Engineer: The target is a redoxin domain-containing protein from Actinomycetota, possibly a single domain of it: MRKIIAIITCSLLLASCSAPSTKKSDAIGEIVSCTTINTDRITTKGTVLPCLDGGPGIVMEALRGPVVVNVWGSWCAPCIEEMPYFVALAETGKINIVGVDVEEKNVAAGKKFALSHGMNWPILYDPDGRTKALYGMGVPVTWYINAKGEVAYRHVGLVKSRKILFDEVRKYLDVDL

The starting design is a 65-residue minibinder: GLRFPNLTREDARRVLREVFREYGVSFHPRMDRDFDEWWREQQRLGRSNDELVRALEDFLERLFR

Predicted starting complex, target first:
């Protein structure tokens, strides 16, 4: 009796599951497009990076704030440790984050890393280190670009806590978190 | 300050690795080339050991400025 009712209920949920519970809404997600990145429409020359999603990216010199730029690679163990703090920052909805995926062997490695760690923000793709000025000898590096388009701060290395990240955003980007 | 009576290339590379581990930095895959370029520049300049130790200290400080 109760097991037969569960089967009928499961059949009704099949119609609902086919609509709301598709594979693309859950564990994998999608790489965010770069069309929402704030850029200066006048600056058309410089280092052109594609988007990690495979779509159009930006001229890096055109990037404008306020924005947190996080430079990482799929080969970077400390980048895993700090990523939950950036996810928490993104969830506030109070500040834009732009990732830069550097020094990759292939785009699939970068995409897998981004999806596995919940990066729900635009990510630029630099497999060959064309933006080495951002990260020098290694990653992670976090850049704080203010509303004036100035680099207010550069954090080299692991952001060791959510408090540190949030304090830096408040201090350098004047964001109420 | 750093204390090396005779700073070798391998000593300088080890110091970089230790500092970057403390700050939680992973070296990018091409770092050895960049380090070799820096080291060769110091040799081309004819730096004494004391100058080389100071150059390494300055290099480290600039990474975190």
């Amino acid at each position: 009796m109760r097991k037969i009712i569960a089967i009928i209920t499961c059949s009704l949920l099949l119609a609902s599951c086919s609509a709301p519970s598709t594979k693309k809404s859950d564990a994998i997600g999608e790489i965010v497009s770069c069309t929402t990145i704030n850029t200066d429409r006048i600056t058309t020359k410089g280092t052109v990076l594609p988007c990690l999603d495979g779509g159009p990216g930006i001229v890096m010199e055109a990037l404008r704030g306020p924005v947190v730029v996080n430079v990482w690679g799929s080969w970077c163990a400390p980048c895993i440790e700090e990523m939950p703090y950036f996810v928490a920052l993104a969830e506030t909805g109070k500040i834009n984050i732009v990732g830069v995926d550097v020094e990759e062997k292939n785009v699939a490695a970068g995409k897998k890393f981004a999806l596995s760690h919940g990066m729900n923000w635009p990510i630029l793709y630099d497999p060959d280190g064309r933006t080495k000025a951002l990260y020098g000898m290694g990653v992670p590096v976090t850049w704080y670009i203010n509303a004036k388009g100035e680099v207010a701060y550069r954090h080299v290395g692991l952001v060791k806590s959510r408090k540190i990240l949030f304090d830096e955003v408040r201090k350098y980007l004047d964001v109420d978190l | 300050g750093l204390r090396f009576p005779n700073l070798t290339r391998e000593d300088a590379r080890r110091v970089l690795r230790e500092v970057f581990r403390e700050y939680g930095v992973s070296f990018h895959p091409r770092m050895d080339r960049d380090f070799d370029e820096w080291w060769r520049e110091q040799q081309r300049l004819g730096r004494s050991n004391d100058e080389l130790v100071r150059a390494l200290e300055d290099f480290l400080e600039r990474l975190f400025r």

What is the site like?

Analyst: It is mostly target loops, including Trp75, Glu103 and the stretch from Gly136 to Pro140, with Arg154 and Val156 on a strand. The binder meets it with three helices and the loop joining the first two. All structures and binding outcomes here are predictions, untested by experiment.

Engineer: Is D34N+F64A likely to hurt binding?

Analyst: Yes, the predicted loss is large. In the parent, helix 2's Asp34 forms a salt bridge with target Lys132, and helix 3's Phe64 rests on target Val156. Asparagine lacks the charge and alanine the ring, but the variant has no reliable placement to show which matters.

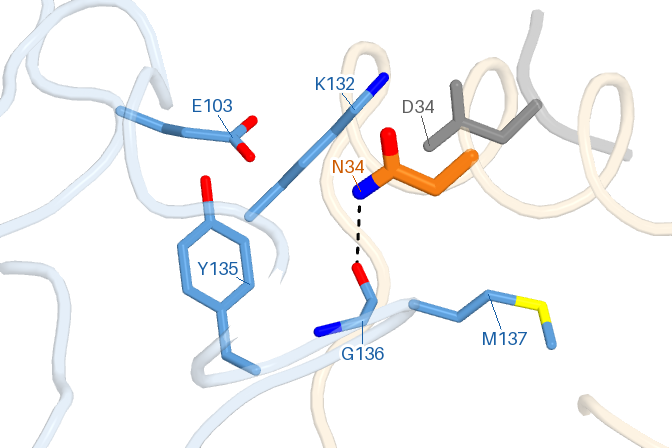
D34N near target Lys132 and Met137, with the old side chain gray, the new one orange and target residues blue. The close-ups each come from a single predicted structure, whose polar contacts are dashed; the text counts only contacts that most of the models share.

Engineer: With P29A+R62Y, does binding drop?

Analyst: It is predicted to drop sharply, leaving no dependable complex. The binder's loop residue Pro29 lies against target Trp75 and Glu103, while Arg62 on helix 3 only grazes target Arg154. Losing proline's rigidity may loosen the loop, though tyrosine could also be responsible.

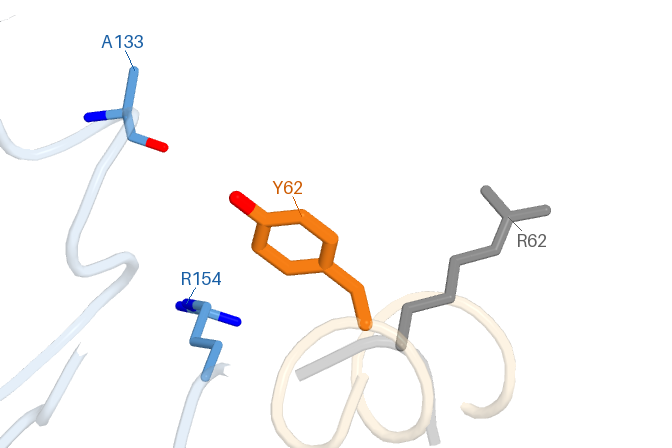
R62Y beside target Ala133 and Arg154.

Engineer: Which should bind more tightly, F20V+S26N or the parent?

Analyst: The parent, by a wide predicted margin. Its helix 1 Phe20 touches target Met137, and loop Ser26 sits against target Trp75 and Cys76. Valine may be too short to reach the methionine, but the variant's position is too uncertain to tell.

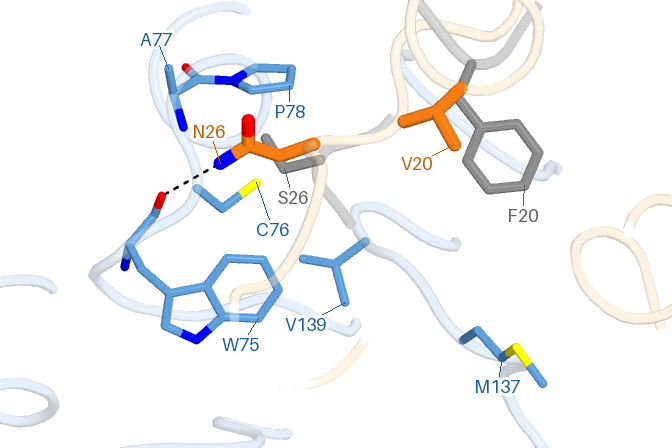
S26N and F20V with target Trp75, Cys76 and Met137.

Engineer: What is expected of Y23F+R30Y+F59Y?

Analyst: Binding is likely much impaired, and no convincing pose emerges. Binder Tyr23 bonds to target Leu158 through its backbone, which phenylalanine could preserve. However, the loop's Arg30 gives up the charge that pairs with target Glu103, and Phe59 gains a hydroxyl near hydrophobic target Met137. Either might be costly.

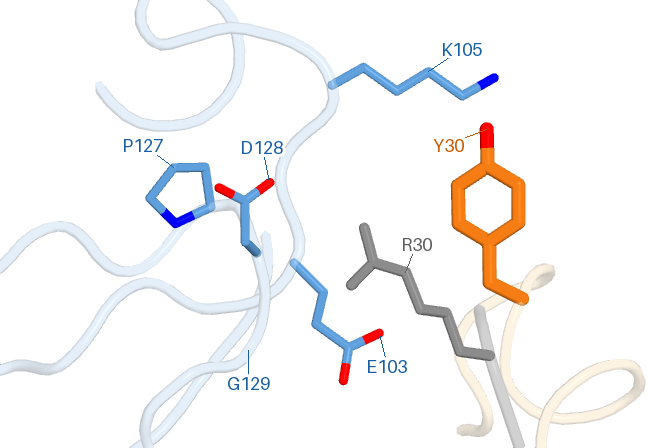
R30Y near target Glu103 and Asp128.

Engineer: Would S26Q+L63F harm the interaction?

Analyst: No, it should help, and this becomes the parent. Binder Gln26 keeps the backbone hydrogen bond to target Val139 and extends its packing to Pro78. On helix 3, Leu63 offered just a backbone bond to target Arg154, whereas Phe63 also covers target Tyr135, Gly136, Met137 and Val156. Both bury more surface, so either may contribute.

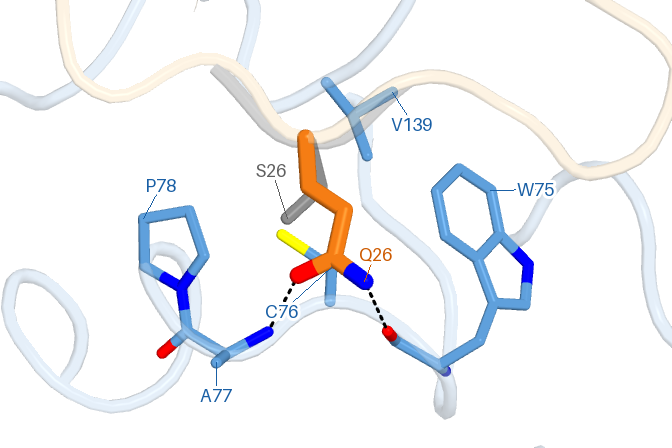
S26Q against target Trp75, Cys76 and Pro78.

Engineer: Does binding fall with R30M+N49S?

Analyst: Yes, in the prediction. Binder Met30 still touches target Glu103 but loses the salt bridge and the hydrogen bond to target Asp128's backbone. Position 49 on helix 3 has no lasting target contact either way, so the missing charge is the likelier cause.

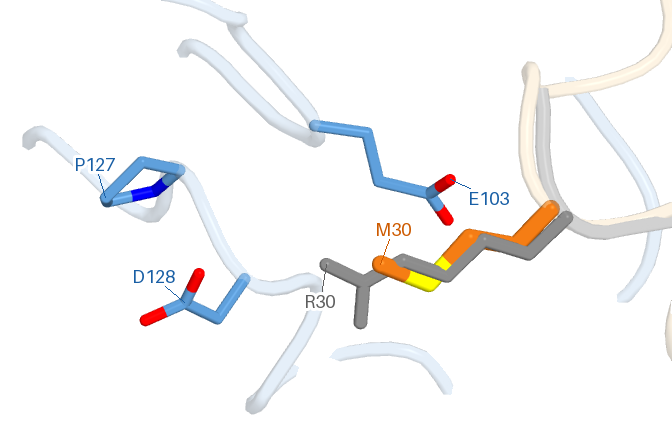
R30M beside target Glu103 and Asp128.

Engineer: Between V25Y+P29Q+R30E and the parent, which looks tighter?

Analyst: The parent is predicted to be far tighter, and the variant cannot be placed with confidence. Binder Glu30 would face the acidic target residues that arginine complemented. The loop also loses Pro29 and swaps Val25, next to target Gly138, for a bulky ring. Repulsion, flexibility and crowding are all plausible.

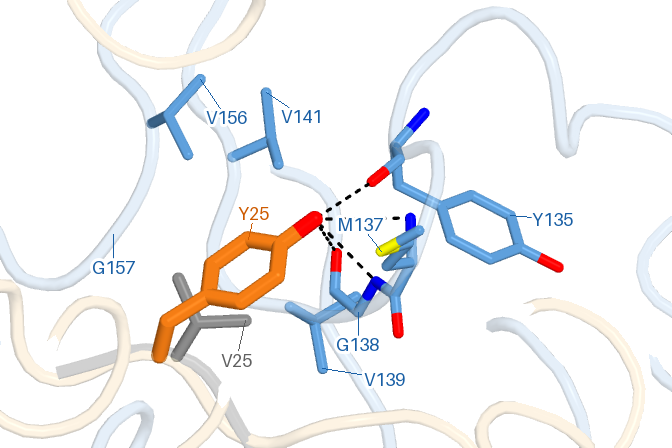
V25Y near target Gly138, Val139 and Val156.

Engineer: What is the outlook for V25I+H28T?

Analyst: Binding is likely impaired. Binder Ile25 additionally reaches target Val156 and Gly157, while loop Thr28 trades histidine's hydrogen bond to target Gly136 for one to Glu103. Meanwhile, binder Phe63 loses its bond to target Arg154, and Phe64 leaves target Val156. Isoleucine may be crowding helix 3, though neither edit appears alone.

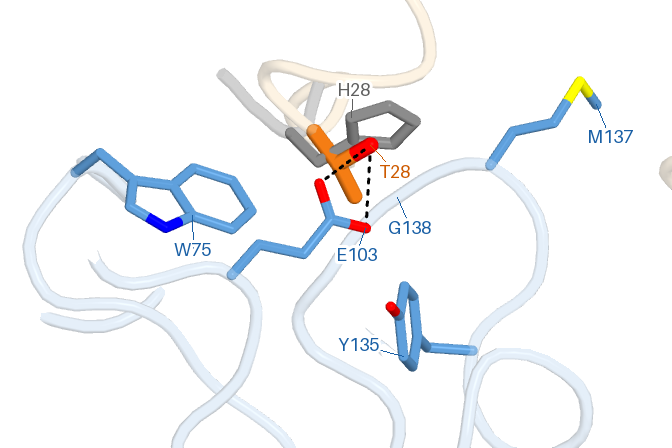
H28T among target Trp75, Glu103 and Tyr135, with the old binder overlaid on the new pose.

Engineer: Is G24K+H28T+M31F likely to weaken binding?

Analyst: No, it should strengthen it, and all three edits carry forward. Binder Lys24 lies against target Leu158, replacing glycine's backbone bond. Thr28 again bonds to target Glu103, and helix 2's Phe31 takes over methionine's contact with target Met137. Binder Arg30 also gains contact with Glu103. Since Thr28 appears in both a loss and a gain, the accompanying edits evidently matter.

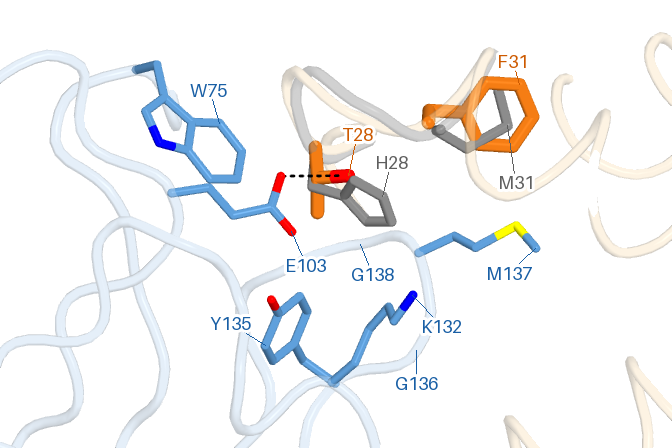
H28T and M31F around target Glu103 and Met137.

Engineer: Does K24E+Q26R+F27M lower binding?

Analyst: No, it is predicted to hold steady, so the parent stays. Binder Glu24 gains a salt bridge with target Lys160 but approaches the like charge of Glu81, and these may cancel. Arg26 reproduces glutamine's contacts, and loop position 27 only brushes the target with either side chain.

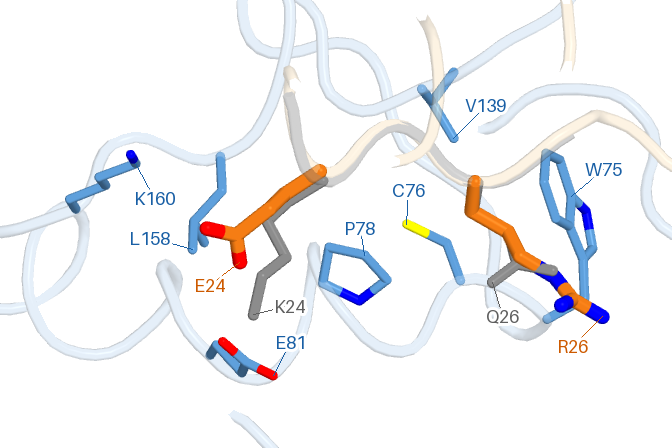
Q26R and K24E near target Pro78, Glu81 and Lys160.

Engineer: Which is favored, T28L or the parent?

Analyst: The parent, with far better predicted binding. Binder Leu28 touches the same target residues but cannot hydrogen-bond to Glu103 through its side chain. Nearby Arg30 also loses contacts with target Glu103, Pro127 and Asp128. A bulky, nonpolar residue seems to disturb this polar corner.

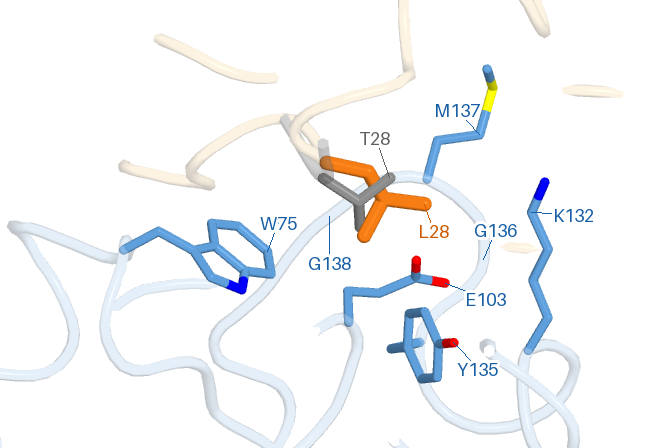
T28L among target Trp75, Glu103 and Met137.

Engineer: How should Q26D+R30G+F31M fare?

Analyst: Predicted binding is much worse. Binder Gly30 forfeits the salt bridges to target Glu103 and Asp128. Asp26 gains a bond to target Ala77's backbone but leaves Trp75, while Met31 still touches target Met137. Losing arginine fits the earlier rounds, though the blame may be shared.

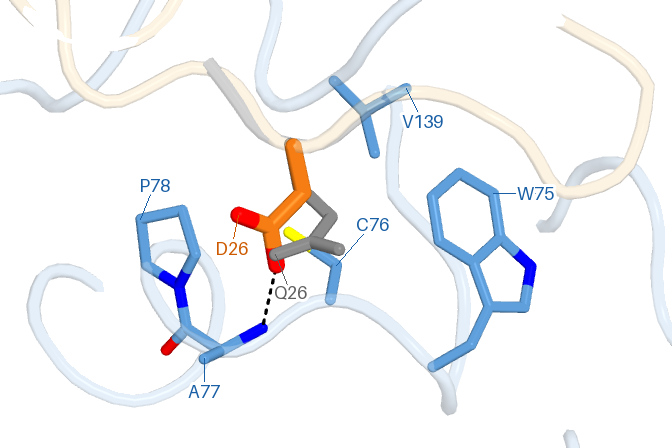
Q26D beside target Cys76, Ala77 and Pro78.

Engineer: Would F63Y hurt the interaction?

Analyst: No, it should help, and it becomes the parent. Binder Tyr63 keeps the ring against target Tyr135 and Val156 and adds hydrogen bonds to the backbone of target Tyr135 and Gly138. The hydroxyl probably explains the gain. Binder Thr28 loses its bond to target Glu103, so that bond appears dispensable.

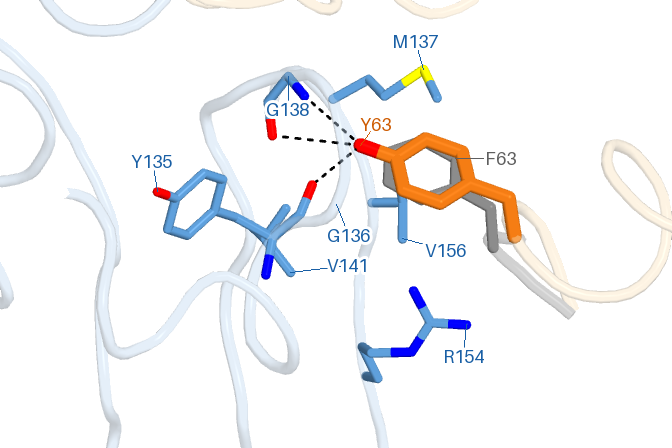
F63Y with target Tyr135, Gly138 and Val156.

Engineer: Does binding drop with Q26V+F27Y?

Analyst: Yes, steeply, according to the prediction. Binder Val26 keeps the backbone bond to target Val139 but loses Cys76, and Tyr27 remains marginal. A short, branched side chain may suit position 26 poorly, but the contacts hardly explain so large a loss.

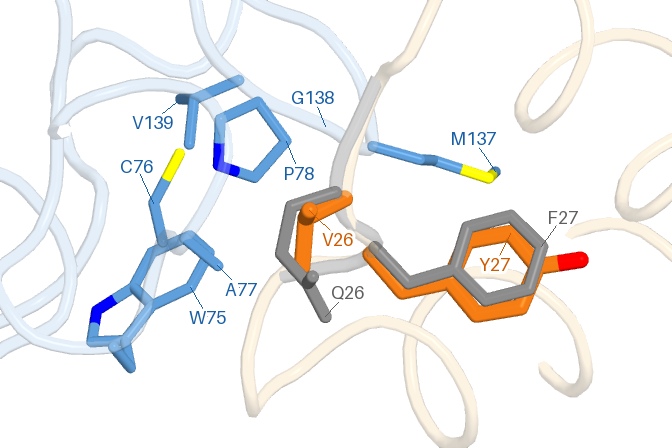
Q26V and F27Y near target Trp75, Cys76 and Pro78.

Engineer: How does F20G+F31V compare with the parent?

Analyst: The parent should bind far more tightly. Binder Gly20 loses target Met137, although Val31 still touches it. The binder shifts, breaking Tyr23's backbone bond to target Leu158 and the salt bridge that the parent's Lys24 now makes with target Glu81. The two rings probably support both the fold and the surface around Met137.

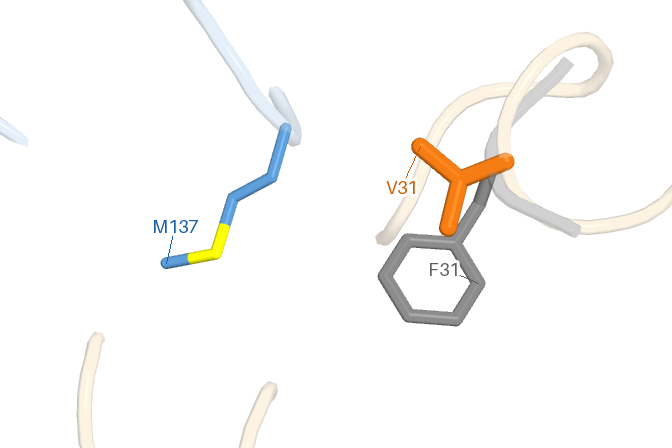
F31V beside target Met137.

Engineer: Which design is best overall?

Analyst: The one carrying G24K+S26Q+H28T+M31F+L63Y, with a confidently modelled interface and far better predicted binding than the start: GLRFPNLTREDARRVLREVFREYKVQFTPRFDRDFDEWWREQQRLGRSNDELVRALEDFLERYFR

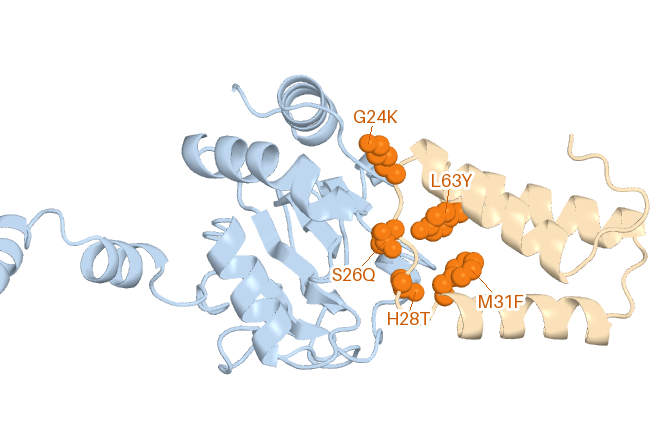
The whole final complex, with the target pale blue, the binder pale orange and side chains that differ from the start as orange spheres.

Engineer: What does this target want from a binder?

Analyst: The predictions favor large hydrophobic side chains around target Met137, here binder Phe20, Phe31 and Phe59, and a loop that bonds backbone to backbone with target Met137 and Val139. Within that loop, they favor a long polar residue at 26, threonine or histidine at 28, proline at 29, and arginine at 30 facing target Glu103 and Asp128. Binder position 63 is best as tyrosine, which both packs and bonds to the target's backbone. Binder Asp34 and Phe64 seem worth keeping, while positions 24 and 27 look more tolerant.

They argue against leucine at 28, removing or reversing the charge at 30, and shrinking the rings around target Met137. Only the Leu28 and Tyr63 lessons rest on single edits; the others are inferred from combinations.